User: What is the target, and where does the binder sit?

Advisor: It is mitochondrial glutaredoxin-related protein 5 from Tylenchina, possibly just one domain. The site is a largely helical surface mixing charged and hydrophobic side chains, bordered by loops. All structures and effects here come from computational prediction, not measurement.

User: The target sequence is MLKSKLFSSSFIASITHKKSNFNFFHCSGRLLLEDVLKERIENFVKSAPVTVFMKGTQTEPMCGFSRNVKLILDLHRIPFKDFNVLEDEKIREGIKEFSDWPTIPQVYVNGKFVGGADIFMQMHKDGEIHKFFDAEGIPSRFSDKFEKTEG

The starting minibinder, our first template, is MSIENMTKEQLIEEYKLLVRDYDEVEYSLEHDAGDDPEWREFLNELREQISERMIEVIEQLAQ

Predicted starting complex, target first:
């Protein structure tokens, strides 16, 4: 009884959850690295209204999917801040866990993950890009085309 | 920004950006899309939209 009480307080934190015991060991090491890495990612996605993790840069995309996202945003004249994941392997892998999305590029709007190349290409095809960015409070080239402001 | 509200300097800069955008679409048609019909259709639509904007910019500059 005495052993199980002392055992249960600290031991419950580690044993009632085999995944939690594994997660506690991994989580303390992983939470320290993940917390630092997560904080770096969060700071970047908050640094501008639109941020894009991509292969290459917006001036020199190095992947066709990254170029497609840049092309869509540029056509709509939506400014964005890029992060070249080819320069930081920890960020490249960490962003996939952060978003729960397995591929690059990744677009963030107002600090929230929106999607990658497929989603943006589909939204563009459907004419939804300007509506999405209007709802986020981000002006785009086509924002005025759908508002009745002409006298 | 509405094209009618752009200054001459803004129109010249927009044209330079449209040339760059056009070249990027051409590059992607040649190097990225391969024979994927949906990707090629997407790029062709982009190219057409860019070309239409280029014409609008040139017409405004001529006024």
């Amino acid at each position: 009884m005495l052993k199980s009480k002392l055992f249960s307080s600290s031991f419950i934190a580690s044993i009632t959850h085999k995944k939690s015991n594994f997660n506690f060991f991994h989580c303390s090491g992983r939470l320290l690295l993940e917390d630092v890495l997560k904080e770096r990612i969060e700071n970047f996605v908050k640094s501008a209204p639109v941020t894009v993790f991509m292969k290459g840069t917006q001036t020199e995309p190095m992947c066709g999917f990254s170029r497609n996202v840049k092309l869509i945003l540029d056509l709509h004249r939506i400014p964005f801040k890029d992060f070249n994941v080819l320069e930081d392997e920890k960020i490249r892998e960490g962003i996939k866990e952060f978003s729960d999305w397995p591929t690059i590029p990744q677009v963030y709007v107002n600090g929230k993950f929106v999607g990658g190349a497929d989603i943006f290409m589909q939204m563009h095809k459907d004419g939804e890009i300007h509506k999405f960015f209007d709802a986020e409070g981000i002006p785009s080239r086509f924002s005025d085309k759908f508002e009745k402001t002409e006298g | 920004m509405s094209i009618e509200n752009m200054t001459k300097e803004q129109l010249i800069e927009e044209y330079k950006l449209l040339v760059r955008d056009y070249d990027e679409v051409e590059y992607s048609l040649e190097h990225d899309a391969g024979d994927d019909p949906e990707w090629r259709e997407f790029l062709n639509e982009l190219r057409e939209q860019i070309s239409e904007r280029m014409i609008e910019v040139i017409e405004q500059l001529a006024q």

What about aspartate in place of Arg20, glutamine in place of Asp21 and methionine in place of Gln49?

Advisor: This variant is predicted to destabilize the complex greatly, leaving no reliable pose. On the binder's first helix, Arg20 and Asp21 form salt bridges with target Asp74 and Arg77. Both are sacrificed, and Asp20 could repel Asp74.

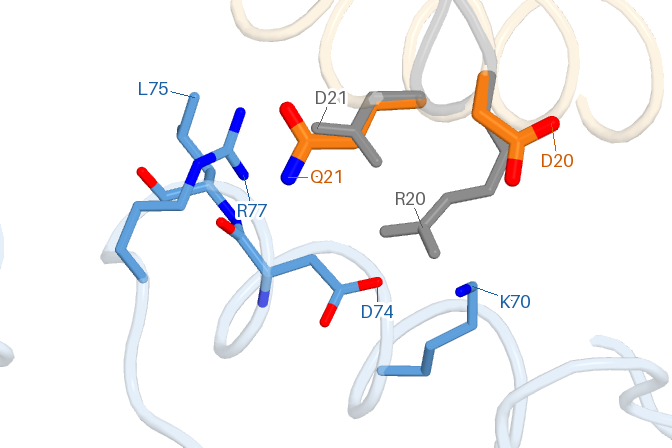
Asp20 and Gln21 overlaid on the template pose near target Lys70, Asp74 and Arg77, with old side chains gray, new ones orange and target residues blue. Here and below, any dashes link polar atoms that lie close in one sampled model; the description keeps to bonds found in a majority of the models.

User: Methionine in place of Tyr27, with histidine in place of Gln49?

Advisor: Affinity is expected to fall sharply. Tyr27 rests against target Arg67, and Gln49, on the second helix, hydrogen-bonds to target His124. With the variant's placement uncertain, neither mutation can be singled out.

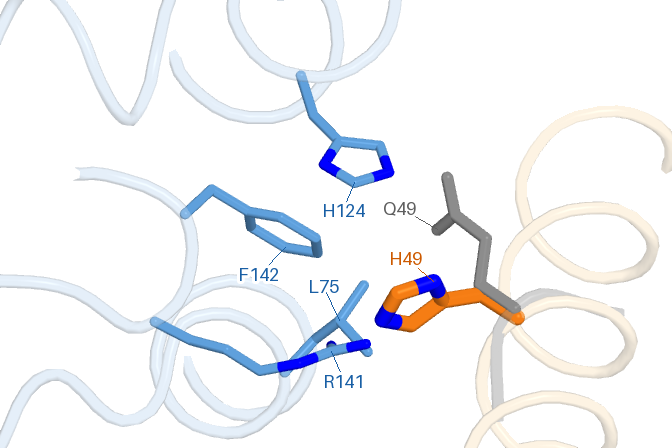
His49 overlaid on the template pose near target Leu75 and His124.

User: Aspartate in place of Ser28, and glutamine in place of Phe42?

Advisor: Strong destabilization is predicted, with no dependable pose. Ser28 only grazes the target, but Phe42 nestles among target Asn68, Ile72, Met121 and His124. Polar glutamine probably suits that partly hydrophobic patch poorly.

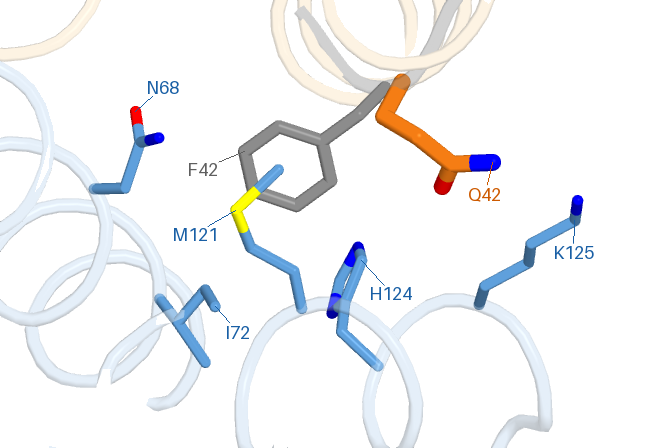
Gln42 overlaid on the template pose near target Ile72 and Met121.

User: Arginine in place of Glu14, and lysine in place of Glu24?

Advisor: These are expected to reduce affinity greatly, and docking becomes uncertain. The glutamates pair with target Arg77 and Arg67, respectively, so reversing their charges plausibly turns attraction into repulsion.

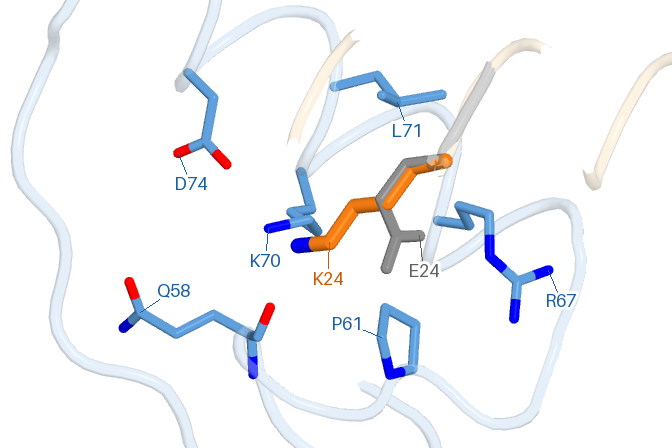
Lys24 overlaid on the template pose near target Arg67 and Lys70.

User: Tryptophan in place of both Glu14 and Val25, plus threonine in place of Asp32?

Advisor: The complex is predicted to be far less stable, without a trustworthy pose. The acids that bridge to target Arg77 and Arg67 disappear, and tryptophan may be too bulky where Val25 meets target Leu71.

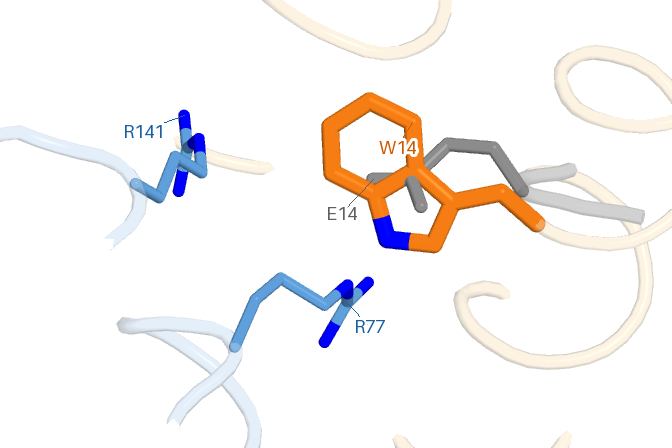
Trp14 overlaid on the template pose near target Arg77 and Arg141.

User: Aspartate in place of Tyr27, and arginine in place of Asp32?

Advisor: A large drop in affinity is expected, with the arrangement unresolved. Both original residues engage target Arg67, by packing and a salt bridge. The new acid apparently cannot compensate for losing the ring and reversing the charge at 32.

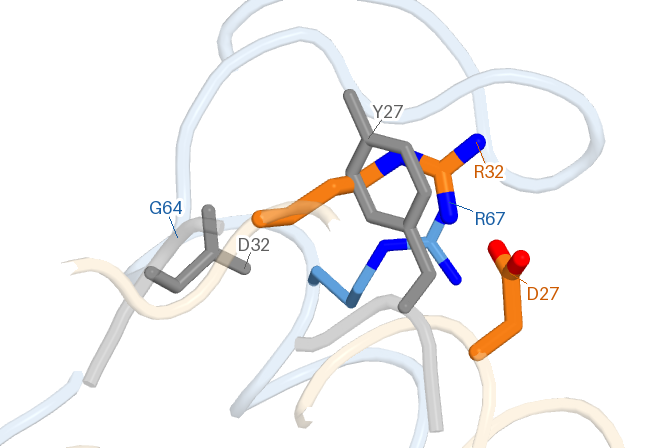
Asp27 and Arg32 near target Gly64 and Arg67.

User: Arginine in place of Leu18, and valine in place of Leu46?

Advisor: The pair is predicted to destabilize the complex severely, giving no credible pose. Arg18 brings positive charge near target Arg77, which Leu18 brushes. Valine may be too short to preserve Leu46's packing against target Leu71 and His124.

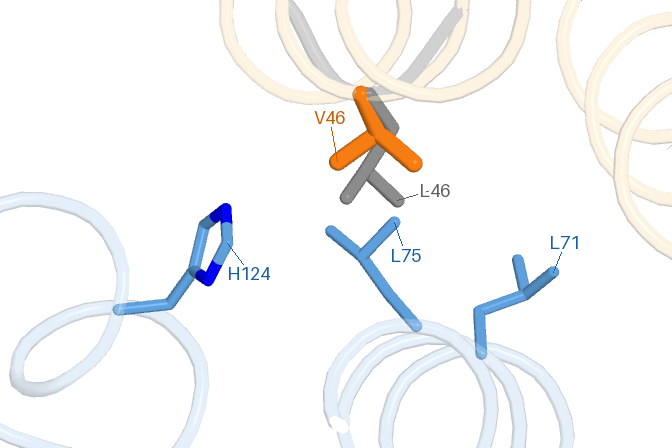
Val46 overlaid on the template pose near target Leu71 and His124.

User: Phenylalanine in place of Trp39, and lysine in place of Leu46?

Advisor: Expected affinity plunges, and no pose is convincing. Trp39, on the second helix, covers target Gly64, Phe65, Asn68 and Met121. Phenylalanine cannot keep its hydrogen bond to Asn68, while Lys46 would put charge against hydrophobic target Leu71.

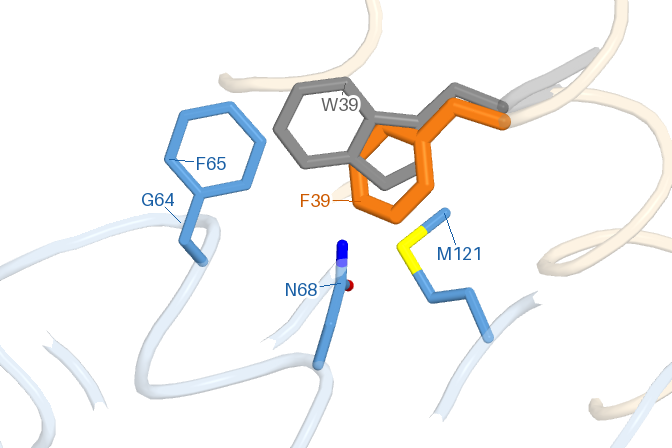
Phe39 overlaid on the template pose near target Phe65 and Asn68.

User: Aspartate in place of Glu24, and methionine in place of Trp39?

Advisor: Together they are predicted to stabilize the complex, making this the new template. The shorter acid switches its salt bridge from target Arg67 to Lys70 and touches Leu71, though it sits near acidic Asp74. Met39 retains only target Phe65, so the contacts do not readily explain the gain.

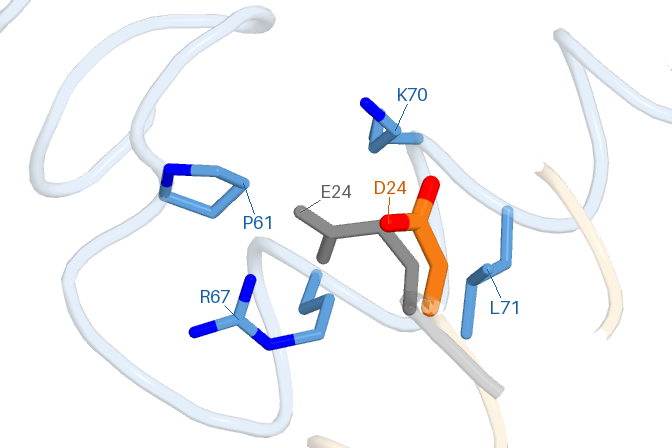
Asp24 near target Arg67, Lys70 and Leu71.

User: Lysine in place of Phe42?

Advisor: This mutation alone is expected to reduce affinity drastically, leaving the binder's position unclear. Losing the ring and placing charge against target Ile72 and Met121 is probably costly, consistent with the glutamine variant.

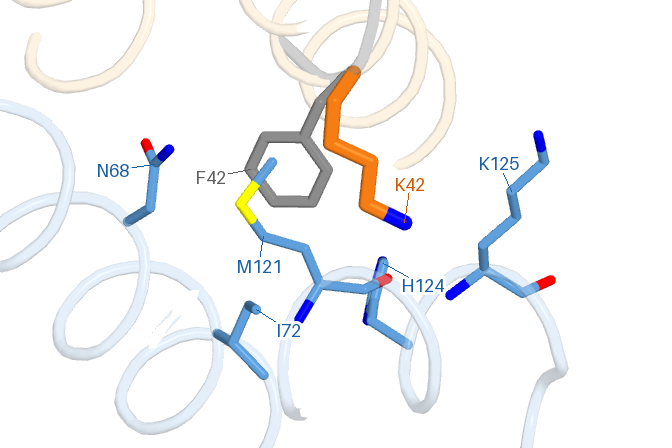
Lys42 overlaid on the template pose near target Ile72 and Met121.

User: Valine in place of Leu17, and alanine in place of Asp24?

Advisor: That is predicted to destabilize the complex. Val17 scarcely reaches target Arg77, where leucine packs, and Ala24 touches target Arg67 and Leu71 but cannot bridge to Lys70. The binder shifts, its Asp21 trading Arg77 for Lys70 and its Arg20 approaching that same positive charge.

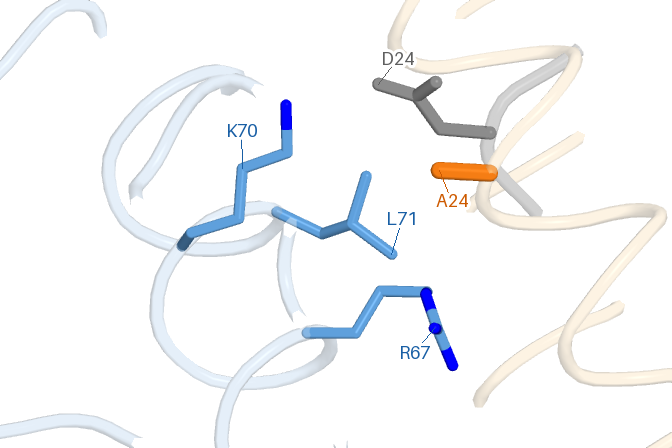
Ala24 near target Arg67, Lys70 and Leu71.

User: Methionine in place of Gln49, by itself?

Advisor: It is expected to enhance affinity and joins the template. A hydrogen bond to target His124 gives way to packing against target Leu75 and Phe142, which likely suit a flexible hydrophobic chain. This suggests the first variant's trouble lay at positions 20 and 21, although its template differed.

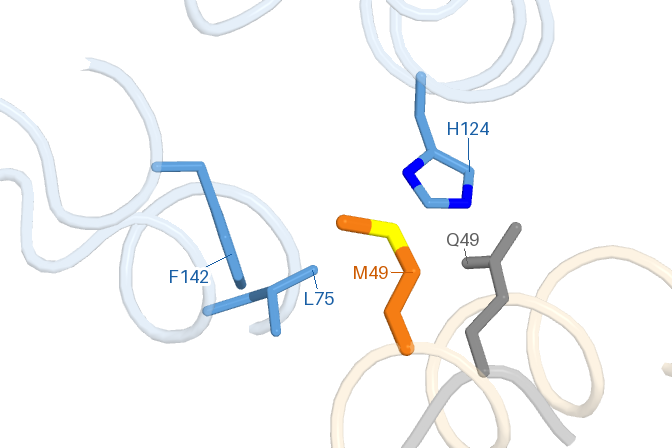
Met49 near target Leu75, His124 and Phe142.

User: Lysine in place of Leu46, and glutamate in place of Met49?

Advisor: Heavy destabilization is predicted, with no clear pose. Charges replace the side chains covering target Leu71, Leu75 and Phe142, where shedding their surrounding water would presumably be expensive.

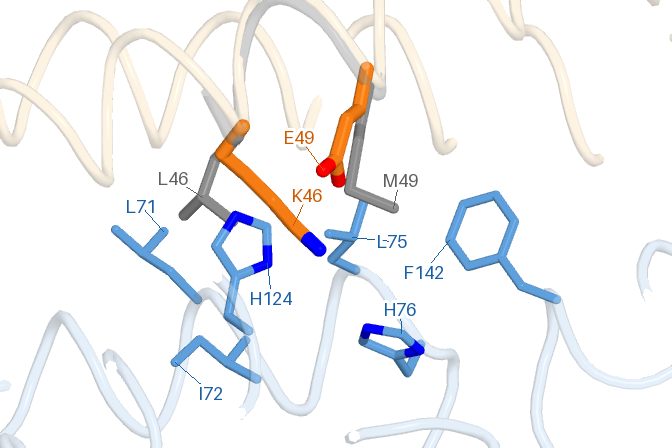
Lys46 and Glu49 overlaid on the template pose near target Leu71, Leu75 and Phe142.

User: Lysine in place of Ser2, arginine in place of Tyr27 and isoleucine in place of Leu46?

Advisor: Affinity is expected to rise, and all three carry forward. Lys2, in the binder's terminal loop, now lies against target Asp144. Ile46 exchanges target Leu71 for Leu75 while keeping His124. Those changes may outweigh Arg27's like-charge encounter with target Arg67.

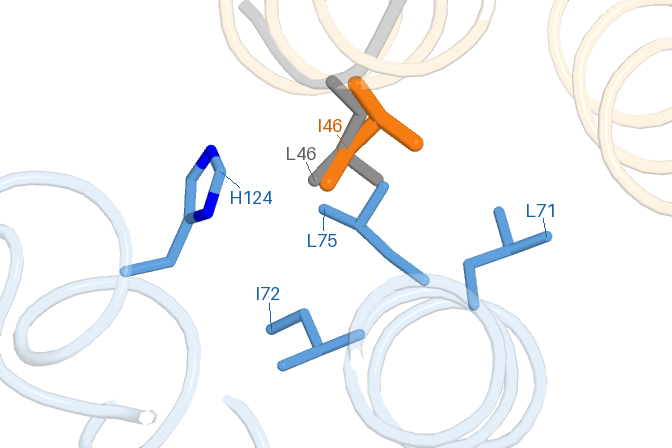
Ile46 near target Leu71, Leu75 and His124.

User: Tyrosine in place of Arg27, and phenylalanine in place of Leu29?

Advisor: This variant is predicted to stabilize the complex and becomes the template. Tyrosine restores packing on target Arg67 and removes a likely repulsion. Neither residue at 29 contacts the target consistently, though an indirect contribution remains possible.

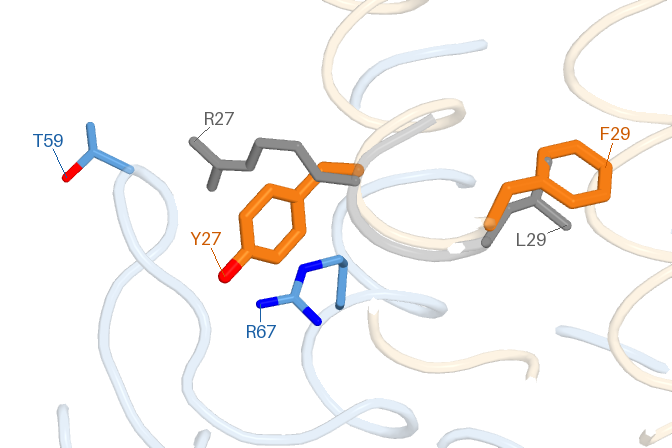
Tyr27 and Phe29 with target Thr59 and Arg67.

User: Asparagine in place of Lys2, and alanine in place of Ile46?

Advisor: They are expected to reduce affinity substantially. Position 2 makes only glancing contact before and after. Ala46 loses target His124 and hardly reaches Leu75, the likelier cause, and binder Asp21 stops packing against target Asp74.

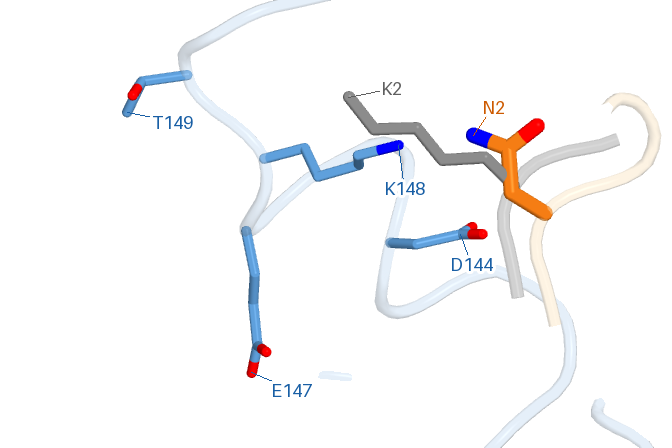
Asn2 near target Asp144, Glu147 and Thr149.

User: Methionine in place of Glu14, phenylalanine in place of Leu17 and histidine in place of Ile50?

Advisor: The predicted result is a much less stable complex of uncertain geometry. Glu14's salt bridge, by now with target Arg141, is forfeited. Phenylalanine may crowd target Arg77, while Ile50 only skims target Leu75.

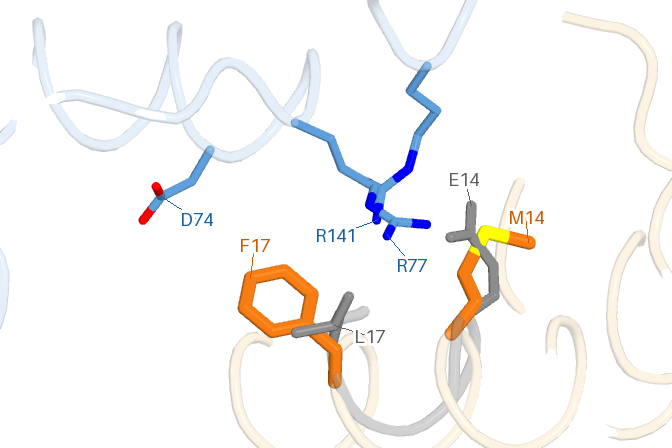
Met14 and Phe17 overlaid on the template pose near target Arg77 and Arg141.

User: Arginine in place of Lys2, with histidine in place of both Asp21 and Glu45?

Advisor: Affinity is expected to stay about the same, so the template stands. Hydrogen bonds form from position 2's backbone to target Asp144, from His21 to target Asp74's backbone, and from His45 to target His124. They may merely offset losing Asp21's salt bridge with target Arg141.

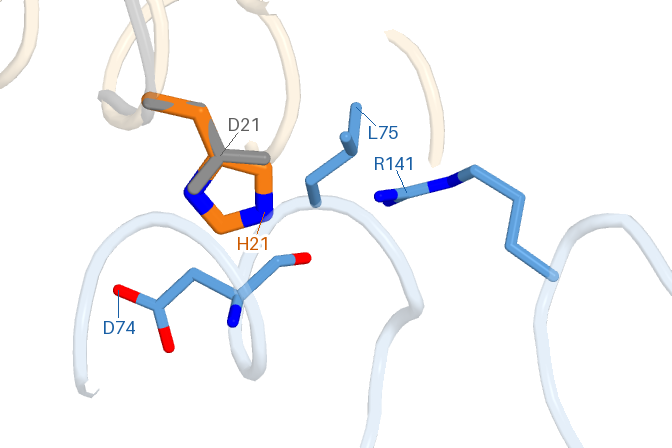
His21 near target Asp74, Leu75 and Arg141.

User: Tyrosine in place of Lys2, glutamine in place of Glu14 and leucine in place of Phe42?

Advisor: These are predicted to destabilize the complex greatly. Tyr2 gains packing on target Asp144, but Gln14 cannot bridge to Arg141, and Leu42 keeps target Met121 and His124 while losing Asn68 and Ile72. The binder shifts, pulling its Leu17 off Arg77 and its Leu18 and Asp21 off Arg141.

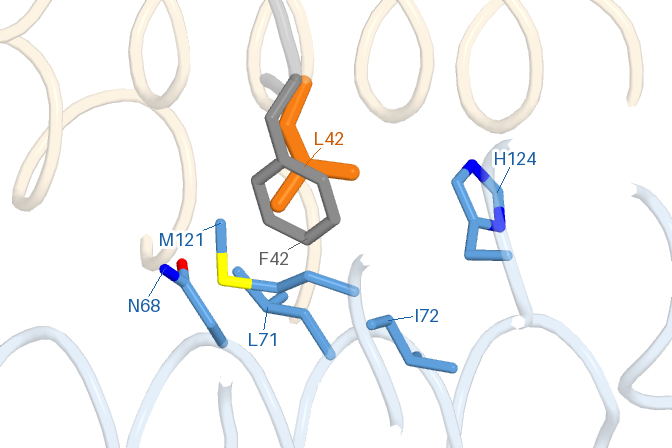
Leu42 near target Asn68, Ile72, Met121 and His124.

User: Which design is best overall?

Advisor: The template carrying Lys2, Asp24, Phe29, Met39, Ile46 and Met49, with Tyr27 restored. Its interface is confidently modelled, and its expected affinity far exceeds the starting design's.

Its sequence is MKIENMTKEQLIEEYKLLVRDYDDVEYSFEHDAGDDPEMREFLNEIREMISERMIEVIEQLAQ

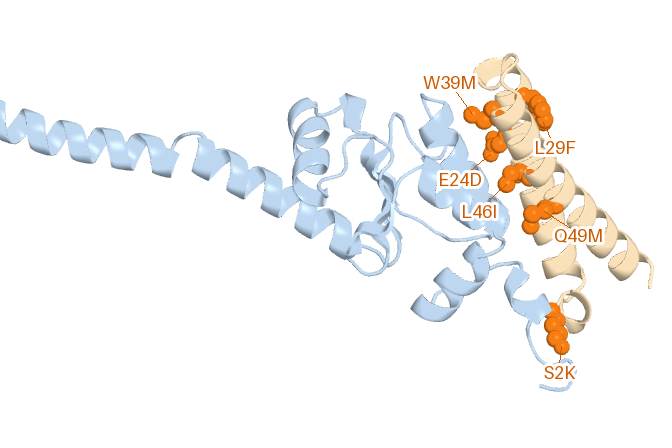
The final complex, target pale blue and binder pale orange, with side chains that differ from the start as orange spheres.

User: What does this target want from a binder?

Advisor: The predictions favor a hydrophobic second helix: phenylalanine at 42 against target Ile72 and Met121, isoleucine at 46 against Leu75 and His124, and methionine at 49 against Leu75 and Phe142. Methionine can serve at 39.

On the first helix, they favor acids facing the target's positive charges: 14 and, less strictly, 21 toward Arg141, 24 toward Lys70, and 32 toward Arg67. Leu17, Leu18 and Tyr27 add packing against target arginines.

They argue against reversing those acids, putting charge at 42, 46 or 49, or shrinking 42 or 46. Only lysine at 42 and methionine at 49 appear as single mutations, so the other preferences are less certain.